The target was a thioredoxin family protein from an unclassified Pseudomonas.

Target sequence: MGLATATIANAEDYRQVLSSSRPVFLLFVSARCPACSQAVPLFERVAANYPEVVSMVLDCENTPRHPEVKGTPTWLIYLNGELKEAFKGLGAPEDQDQFVEDTFARYAR

Starting nanobody, numbered sequentially along the chain: QVQLQESGGGLVQAGGSLRLSCAVSGITISDVLMYWYRQAPGKQRELVAIIFRSGSAQYADSAKGRFTISRDNTKNTVYLQMDNLKPEDTAVYYCNARLGRPDYWGQGTQVTVSS

Predicted complex (target, then binder):
């Protein structure tokens, strides 16, 4: 299962998660984010097919602030401890399936 | 076989404009996601813009408000209109098509912005 159930509660948790040799995909969401209601189930469904990726859905209200996260949903992709992508949104509803699947395929090596 | 060919780069003064083109063959651009990336010397490649299947667009912060991605489906061509260019926009610009695996990339076109 590629979707992690752990949370990030502090800077040390961030460092531990991001130090992974596996790709790390972080989807930041919030309770007052209409787009997140579609984004989260889609992200989780696709993540289940990519066990090589550490995939986390993180609630902005319960996660320490990340400087690249200025709105929700925001999808951060880390490879070898380096931020590779910071997507602001996942596209229009009709585009999101392809975008999420293509992005996992590209970065989940 | 899929091919992407960028054109339209060149030397331009700061504040100027350029229109990049990415001519695509072997796939239909309205069926896939199309991207513009750029890479400056000594830097990692960075996303500039995405045009989704629907025709909607998303931009990197560095491009927002100055660059416009668009496409002409009858010519199977993607464009990047770049306005108010700055020296930090100097880079090789690449178009990219995602069709599952593999990725398809163009050869790149050089954009140089002088002060």
């Amino acid at each position: 299962m590629g979707l992690a159930t752990a949370t990030i509660a502090n800077a040390e948790d961030y460092r531990q998660v991001l130090s992974s040799s596996r790709p790390v995909f972080l989807l930041f969401v919030s309770a007052r984010c209409p787009a997140c209601s579609q984004a989260v189930p889609l992200f989780e469904r696709v993540a289940a097919n990519y066990p090589e990726v550490v995939s986390m859905v993180l609630d902005c209200e319960n996660t320490p602030r990340h400087p690249e996260v200025k709105g929700t949903p925001t999808w951060l992709i880390y490879l070898n401890g380096e931020l590779k992508e910071a997507f602001k949104g996942l596209g229009a509803p009709e585009d999101q399936d392809q975008f999420v699947e293509d992005t996992f395929a590209r970065y989940a090596r | 076989q899929v091919q992407l060919q960028e054109s339209g780069g060149g030397l331009v003064q700061a504040g100027g404009s350029l229109r990049l083109s990415c001519a695509v063959s072997g796939i239909t651009i309205s069926d896939v996601l199309m991207y513009w990336y750029r890479q400056a010397p000594g830097k990692q490649r960075e996303l500039v813009a995405i045009i989704f299947r629907s025709g909607s667009a998303q931009y990197a912060d560095s491009a927002k408000g100055r660059f416009t991605i668009s496409r002409d489906n009858t010519k199977n061509t993607v464009y990047l209109q770049m306005d108010n260019l700055k020296p930090e926009d100097t880079a090789v610009y690449y178009c990219n098509a995602r069709l599952g695996r593999p990725d398809y990339w163009g050869q790149g076109t050089q954009v140089t912005v002088s002060s």

All structures and binding effects described here were computed, and none was measured.

The first mutant carried Q58G in the binder's CDR2, where Gln58 had hydrogen-bonded to the backbone of the target's Lys88. Predicted binding was sharply reduced, and the swap was dropped. No reliable bound pose emerged. Glycine has no side chain to reach the target's backbone, and its flexibility may also have loosened this part of the binder.

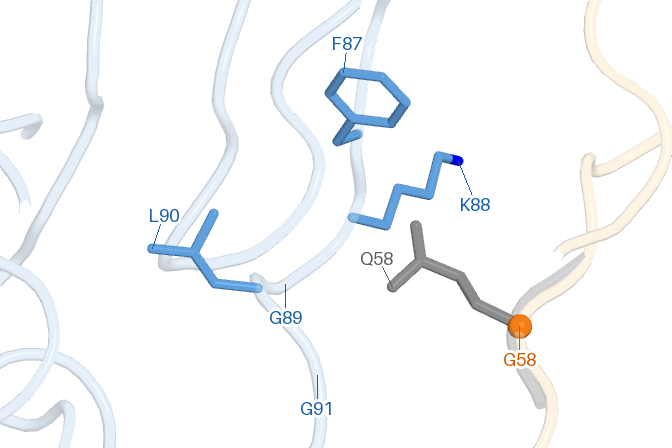
Q58G overlaid on the earlier pose near target residues Phe87 to Gly91, with the old side chain gray, the new one orange and the target blue. Each close-up shows one of several predicted models, with close polar atoms joined by dashes; the text counts only contacts that most of the models share.

In CDR1, L33K replaced a leucine that had rested against the target's Gln98, Phe99 and Asp102. The result was a large predicted loss, with no dependable placement of the binder. Although lysine might have paired with Asp102, the cost of burying a charge beside the Phe99 ring probably outweighed any such benefit.

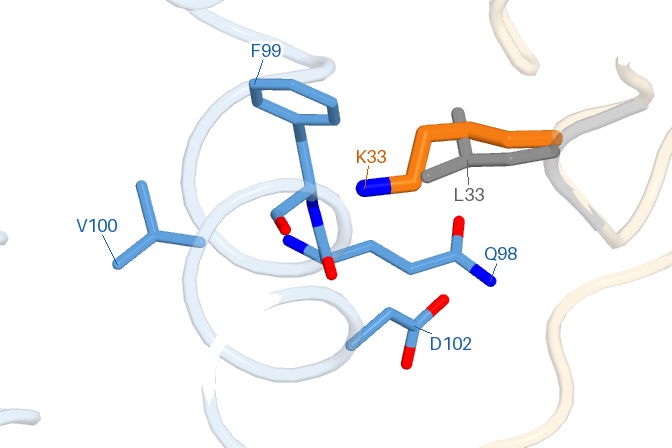
L33K overlaid on the earlier pose, with the target's Gln98, Phe99 and Asp102.

R98N altered CDR3. The binder's Arg98 had hydrogen-bonded to the backbone of the target's Asp102 and Ala105 and packed against Asp102 and Arg106, close to the latter's positive charge. The modelled interface improved, and this mutant became the best design so far. Asn98 kept only the packing against Arg106, while the binder's Tyr37 gained packing on the target's Glu85 and its Leu33 lost contact with Asp102. Relieving the repulsion between two arginines was probably worth more than the hydrogen bonds given up.

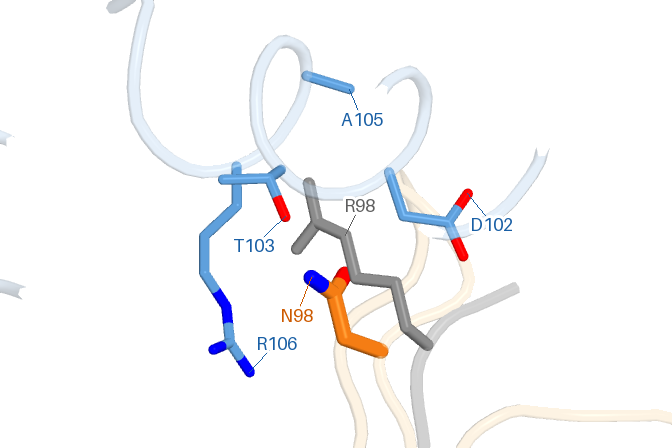
R98N beside the target's Asp102, Ala105 and Arg106.

With Asn98 in place, D103K reversed the charge of a CDR3 aspartate that had formed a salt bridge with the target's Arg106. This was predicted to impair binding severely, and the complex could no longer be modelled with confidence. The swap presumably turned an attraction into a repulsion, bringing positive charge back toward Arg106.

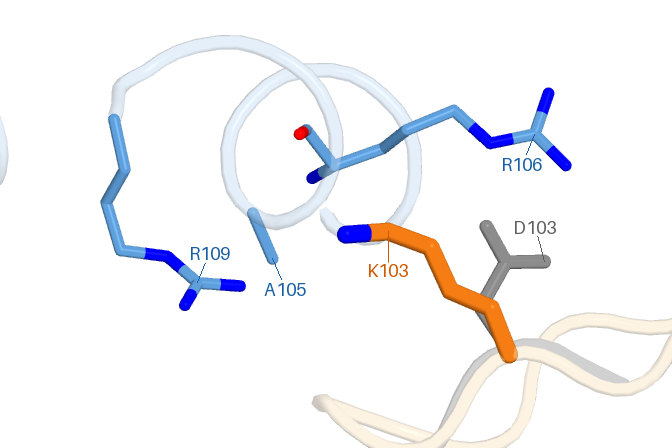
D103K overlaid on the earlier pose, near the target's Ala105, Arg106 and Arg109.

The binder's Phe52, in CDR2, had lain against the target's Gly91, Asp95 and Phe99, and F52K exchanged it for lysine. The modelled interface deteriorated badly, leaving the binding mode uncertain. A flat ring can cover the backbone exposed at a glycine and pack against another aromatic residue. A flexible, charged chain likely did neither well, even with Asp95 nearby.

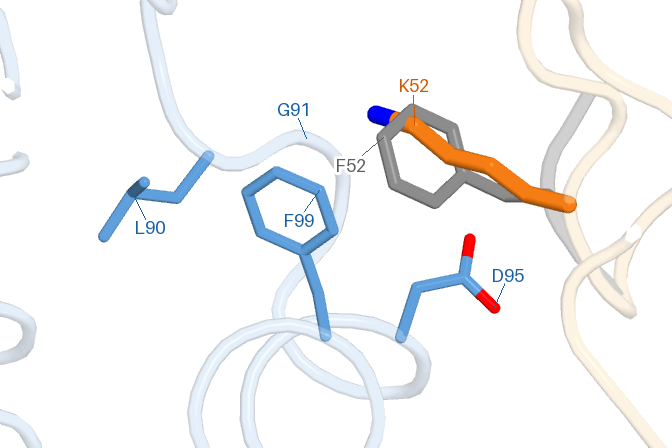
F52K with the target's Leu90, Gly91, Asp95 and Phe99.

N96S shortened the binder's Asn96, a CDR3 residue that had hydrogen-bonded to the target's Arg106. Predicted binding was reduced, so asparagine stayed. Serine still bonded to Arg106, but a hydrogen bond from the binder's Gln58 to the backbone of the target's Gly89 disappeared. The shorter side chain may have required a small shift of the binder to reach its partner.

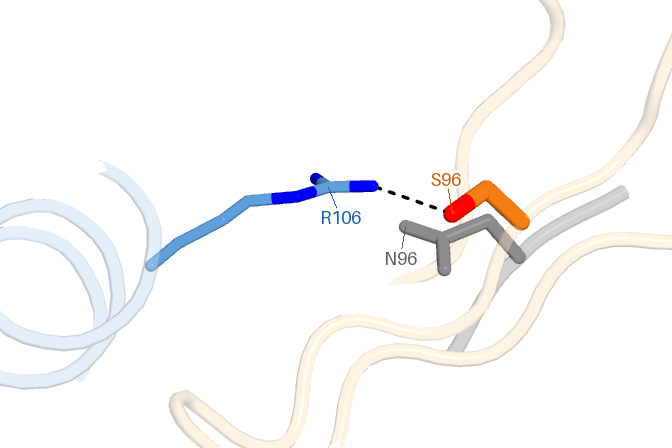
N96S beside the target's Arg106.

Further along CDR3, Gly100 had only grazed the target's Asp102, Ala105 and Arg106. Its swap to proline, G100P, brought a large predicted loss, and no convincing pose was found. Proline restricts backbone angles and lacks an amide hydrogen, so it may have prevented the loop from taking the shape needed against the target's helix.

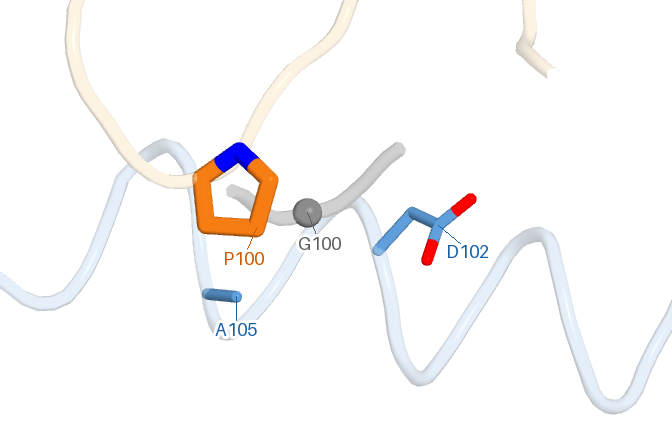
G100P near the target's Asp102 and Ala105.

F52M put methionine in place of the binder's ring that covered the target's Gly91, Asp95 and Phe99. Predicted binding fell steeply, and the binder had no well-defined position on the target. Since methionine is uncharged and hydrophobic, this suggested that the site depended on the shape and rigidity of the ring as well as its nonpolar character.

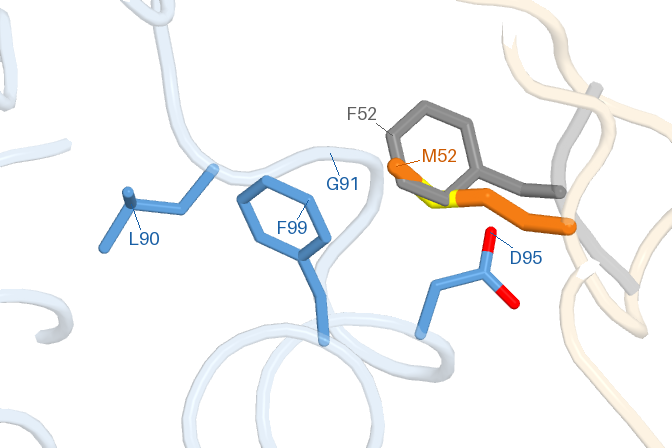
F52M with the target's Leu90, Gly91, Asp95 and Phe99.

In the best design so far, the binder's Asn98 packed against the target's Arg106. N98E placed a negative charge there and was predicted to impair binding greatly. No trustworthy pose remained from which to read new contacts. An acid might seem a natural partner for Arg106, but this position also lay near the target's Asp102, which could have repelled it.

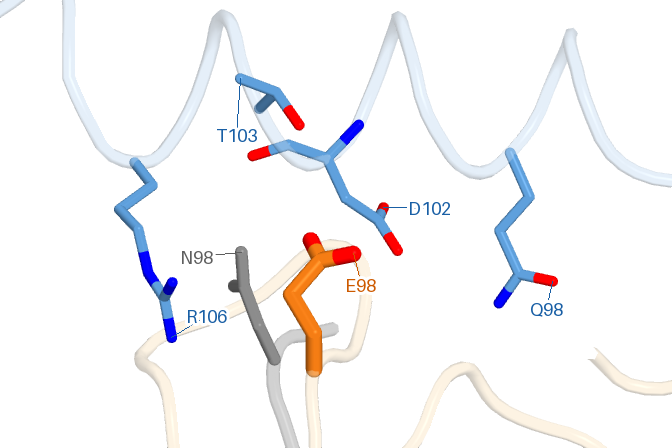
N98E overlaid on the earlier pose, with the target's Gln98, Asp102, Thr103 and Arg106.

N98D exchanged the same binder asparagine, next to the target's Arg106, for an acid of almost identical shape. The modelled interface deteriorated markedly, again without a reliable pose. With size held constant, the likely cause was the charge or the loss of the amide's hydrogen-bond donor. A position between an acidic and a basic target residue seemed best served by a neutral side chain.

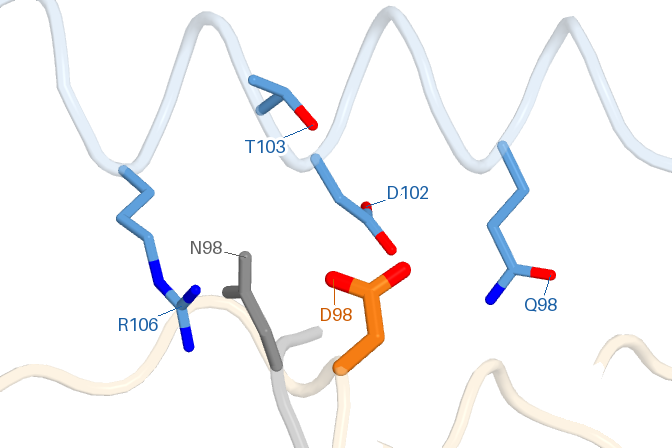
N98D overlaid on the earlier pose, near the target's Asp102 and Arg106.

F52L offered a branched hydrophobic side chain where the binder's Phe52 had met the target's Gly91, Asp95 and Phe99. A large predicted loss followed, and the docking was uncertain. Lysine, methionine and leucine had now all fared poorly here, which pointed to a need for a broad aromatic face.

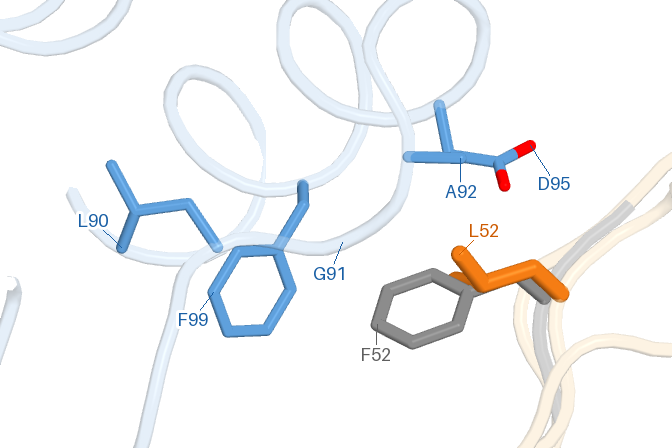
F52L with the target's Gly91, Ala92, Asp95 and Phe99.

Also in CDR2, Ser54 had touched the target's Glu94 and hydrogen-bonded to Asp95 through both its backbone and its side chain. With S54K, predicted binding was reduced, and the serine was retained. Lysine lay against both acids but made neither the hydrogen bonds nor a salt bridge, and the binder's Leu33 lost contact with the target's Gln98. A well-placed small hydroxyl apparently offered more than a complementary charge on a long chain.

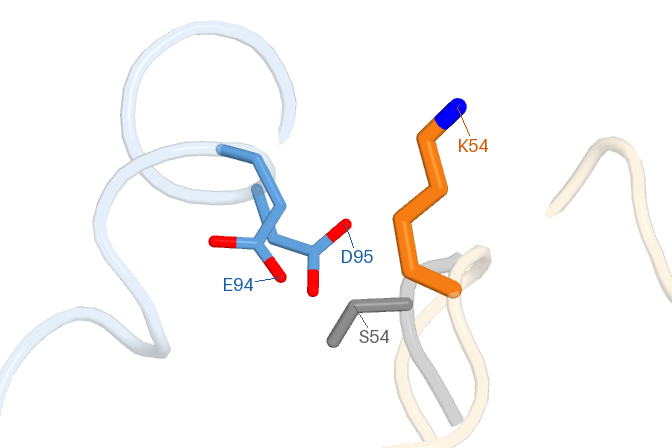
S54K beside the target's Glu94 and Asp95.

P102A changed the binder's Pro102, a CDR3 residue with no consistent contact with the target. The swap was predicted to improve binding and joined R98N in the best design so far. Alanine made no lasting contact either, so contacts did not explain the gain. Releasing the proline's constraint may have let the loop settle more comfortably.

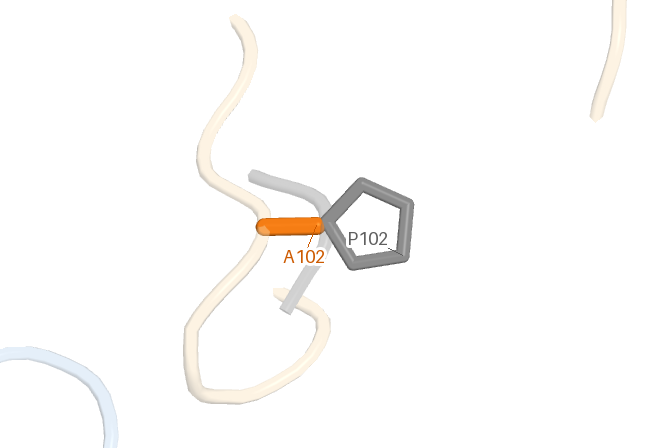
P102A, with no target residue close enough to be drawn.

On this background, G100R added a long, positive side chain where the binder's glycine had lightly brushed the target's Asp102, Ala105 and Arg106. Predicted binding was essentially unchanged, and the swap was not carried forward. The arginine did form salt bridges with the target's Glu101 and Asp102. Their benefit may have been offset by the cost of ordering and desolvating a long side chain, or by the loss of glycine's flexibility.

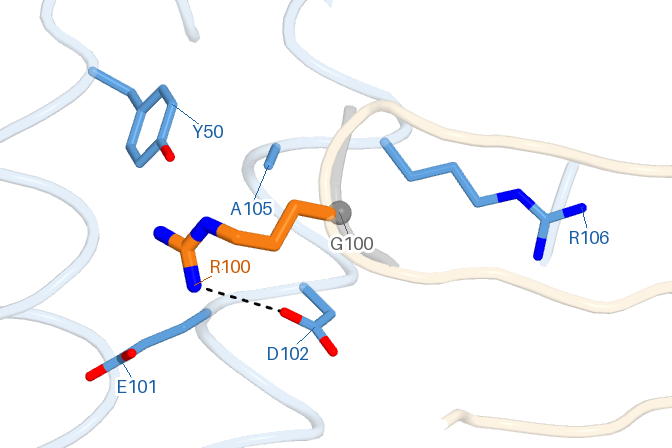
G100R with the target's Tyr50, Glu101, Asp102, Ala105 and Arg106.

G100E gave the same lightly contacting binder glycine a negative side chain. The modelled interface deteriorated sharply. The new residue hydrogen-bonded to the target's Asp102 through its backbone, but its carboxylate was probably repelled by the acids that arginine had engaged. The position could evidently accommodate a large side chain, so charge was the likelier problem.

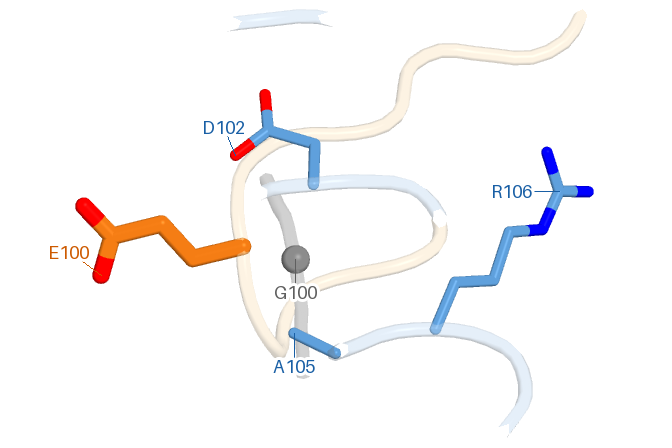
G100E near the target's Asp102, Ala105 and Arg106.

L99K replaced the binder's Leu99, a CDR3 residue in only marginal contact with the target's Asp102. Predicted binding was improved, and the swap was added to the best design so far. Lysine's own contact stayed marginal, but the binder's Gly100 gained a backbone hydrogen bond to Asp102. A positive charge may have drawn the loop toward this acidic patch without needing a salt bridge.

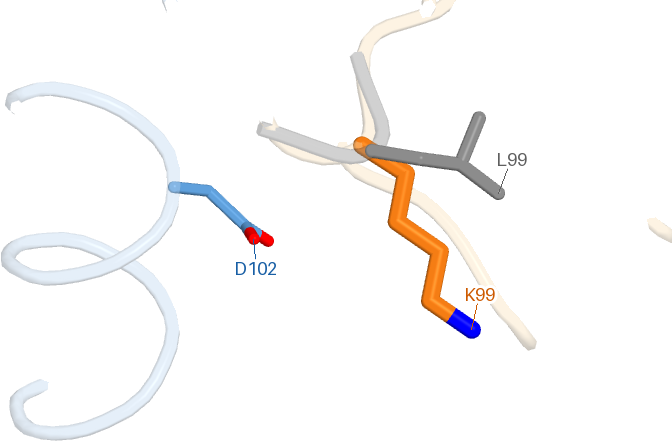
L99K near the target's Asp102.

K99N then exchanged that binder lysine, at the fringe of the target's Asp102, for a neutral amide. The outcome was a predicted loss, so lysine was kept. Asparagine also scarcely met Asp102. The binder's Gln58 gained a hydrogen bond to the backbone of the target's Gly89, but its Gly100 lost the bond to Asp102, its Leu33 lost packing on Asp102, and its Arg101 lost packing on the target's Ala105. Since both leucine and asparagine did less well, lysine's advantage probably came from its charge or length rather than polarity alone.

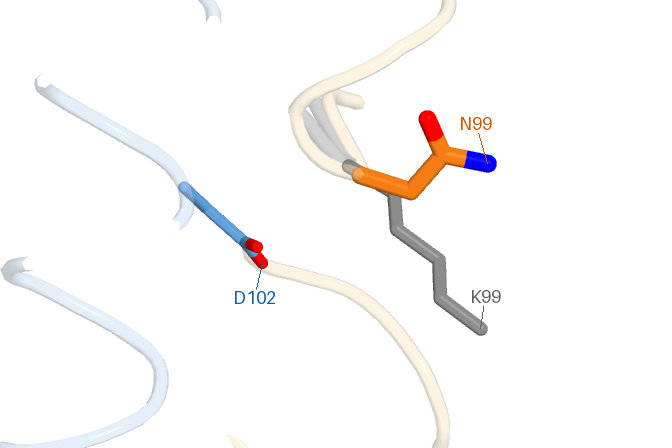
K99N near the target's Asp102.

The best design overall combined R98N, L99K and P102A, all in CDR3. It showed a large predicted gain over the starting nanobody, and its interface was modelled with confidence.

Final sequence: QVQLQESGGGLVQAGGSLRLSCAVSGITISDVLMYWYRQAPGKQRELVAIIFRSGSAQYADSAKGRFTISRDNTKNTVYLQMDNLKPEDTAVYYCNANKGRADYWGQGTQVTVSS

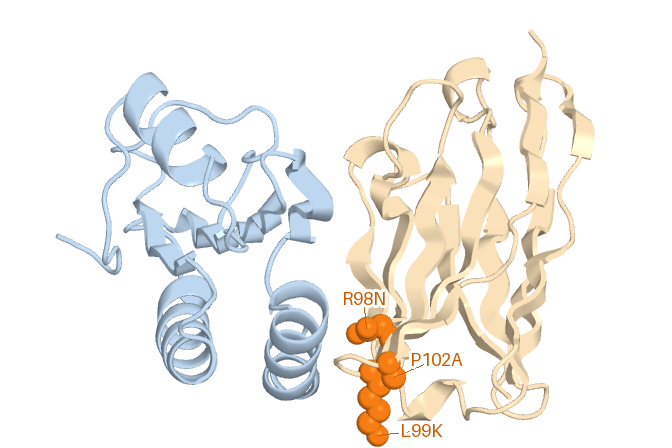
The final complex, with the target pale blue, the binder pale orange and the side chains that differ from the start as orange spheres.

The predictions favored a binder that covered the target's Phe87, Gly91 and Phe99 with nonpolar side chains. The binder's Phe52 supplied an aromatic ring that none of the three replacements could match, while Leu33 was preferred to lysine against Phe99. Its Leu47 and Ile50 completed this patch, although they were never varied.

Around that core, the predictions favored precisely placed polar groups: the binder's small Ser54 at the target's Asp95, and its Gln58 reaching the backbone of Lys88. Untested contacts in the final model joined the binder's Ser56 to Asp95, its Tyr37 to Glu85 and Arg106, its Gln44 to Glu82, and its Asp61 to Lys70 and Lys88.

Along the helix bearing the target's Asp102 and Arg106, the preferred charge changed from one position to the next. Arg106 was best met by an acid at binder position 103 and neutral amides at 96 and 98. On the Asp102 side, the predictions favored lysine at binder position 99 and glycine or arginine at 100, with alanine preferred to proline at the binder's own position 102. They argued against acids at binder positions 98 and 100, proline at 100, and positive charge facing Arg106 or intruding on the nonpolar core.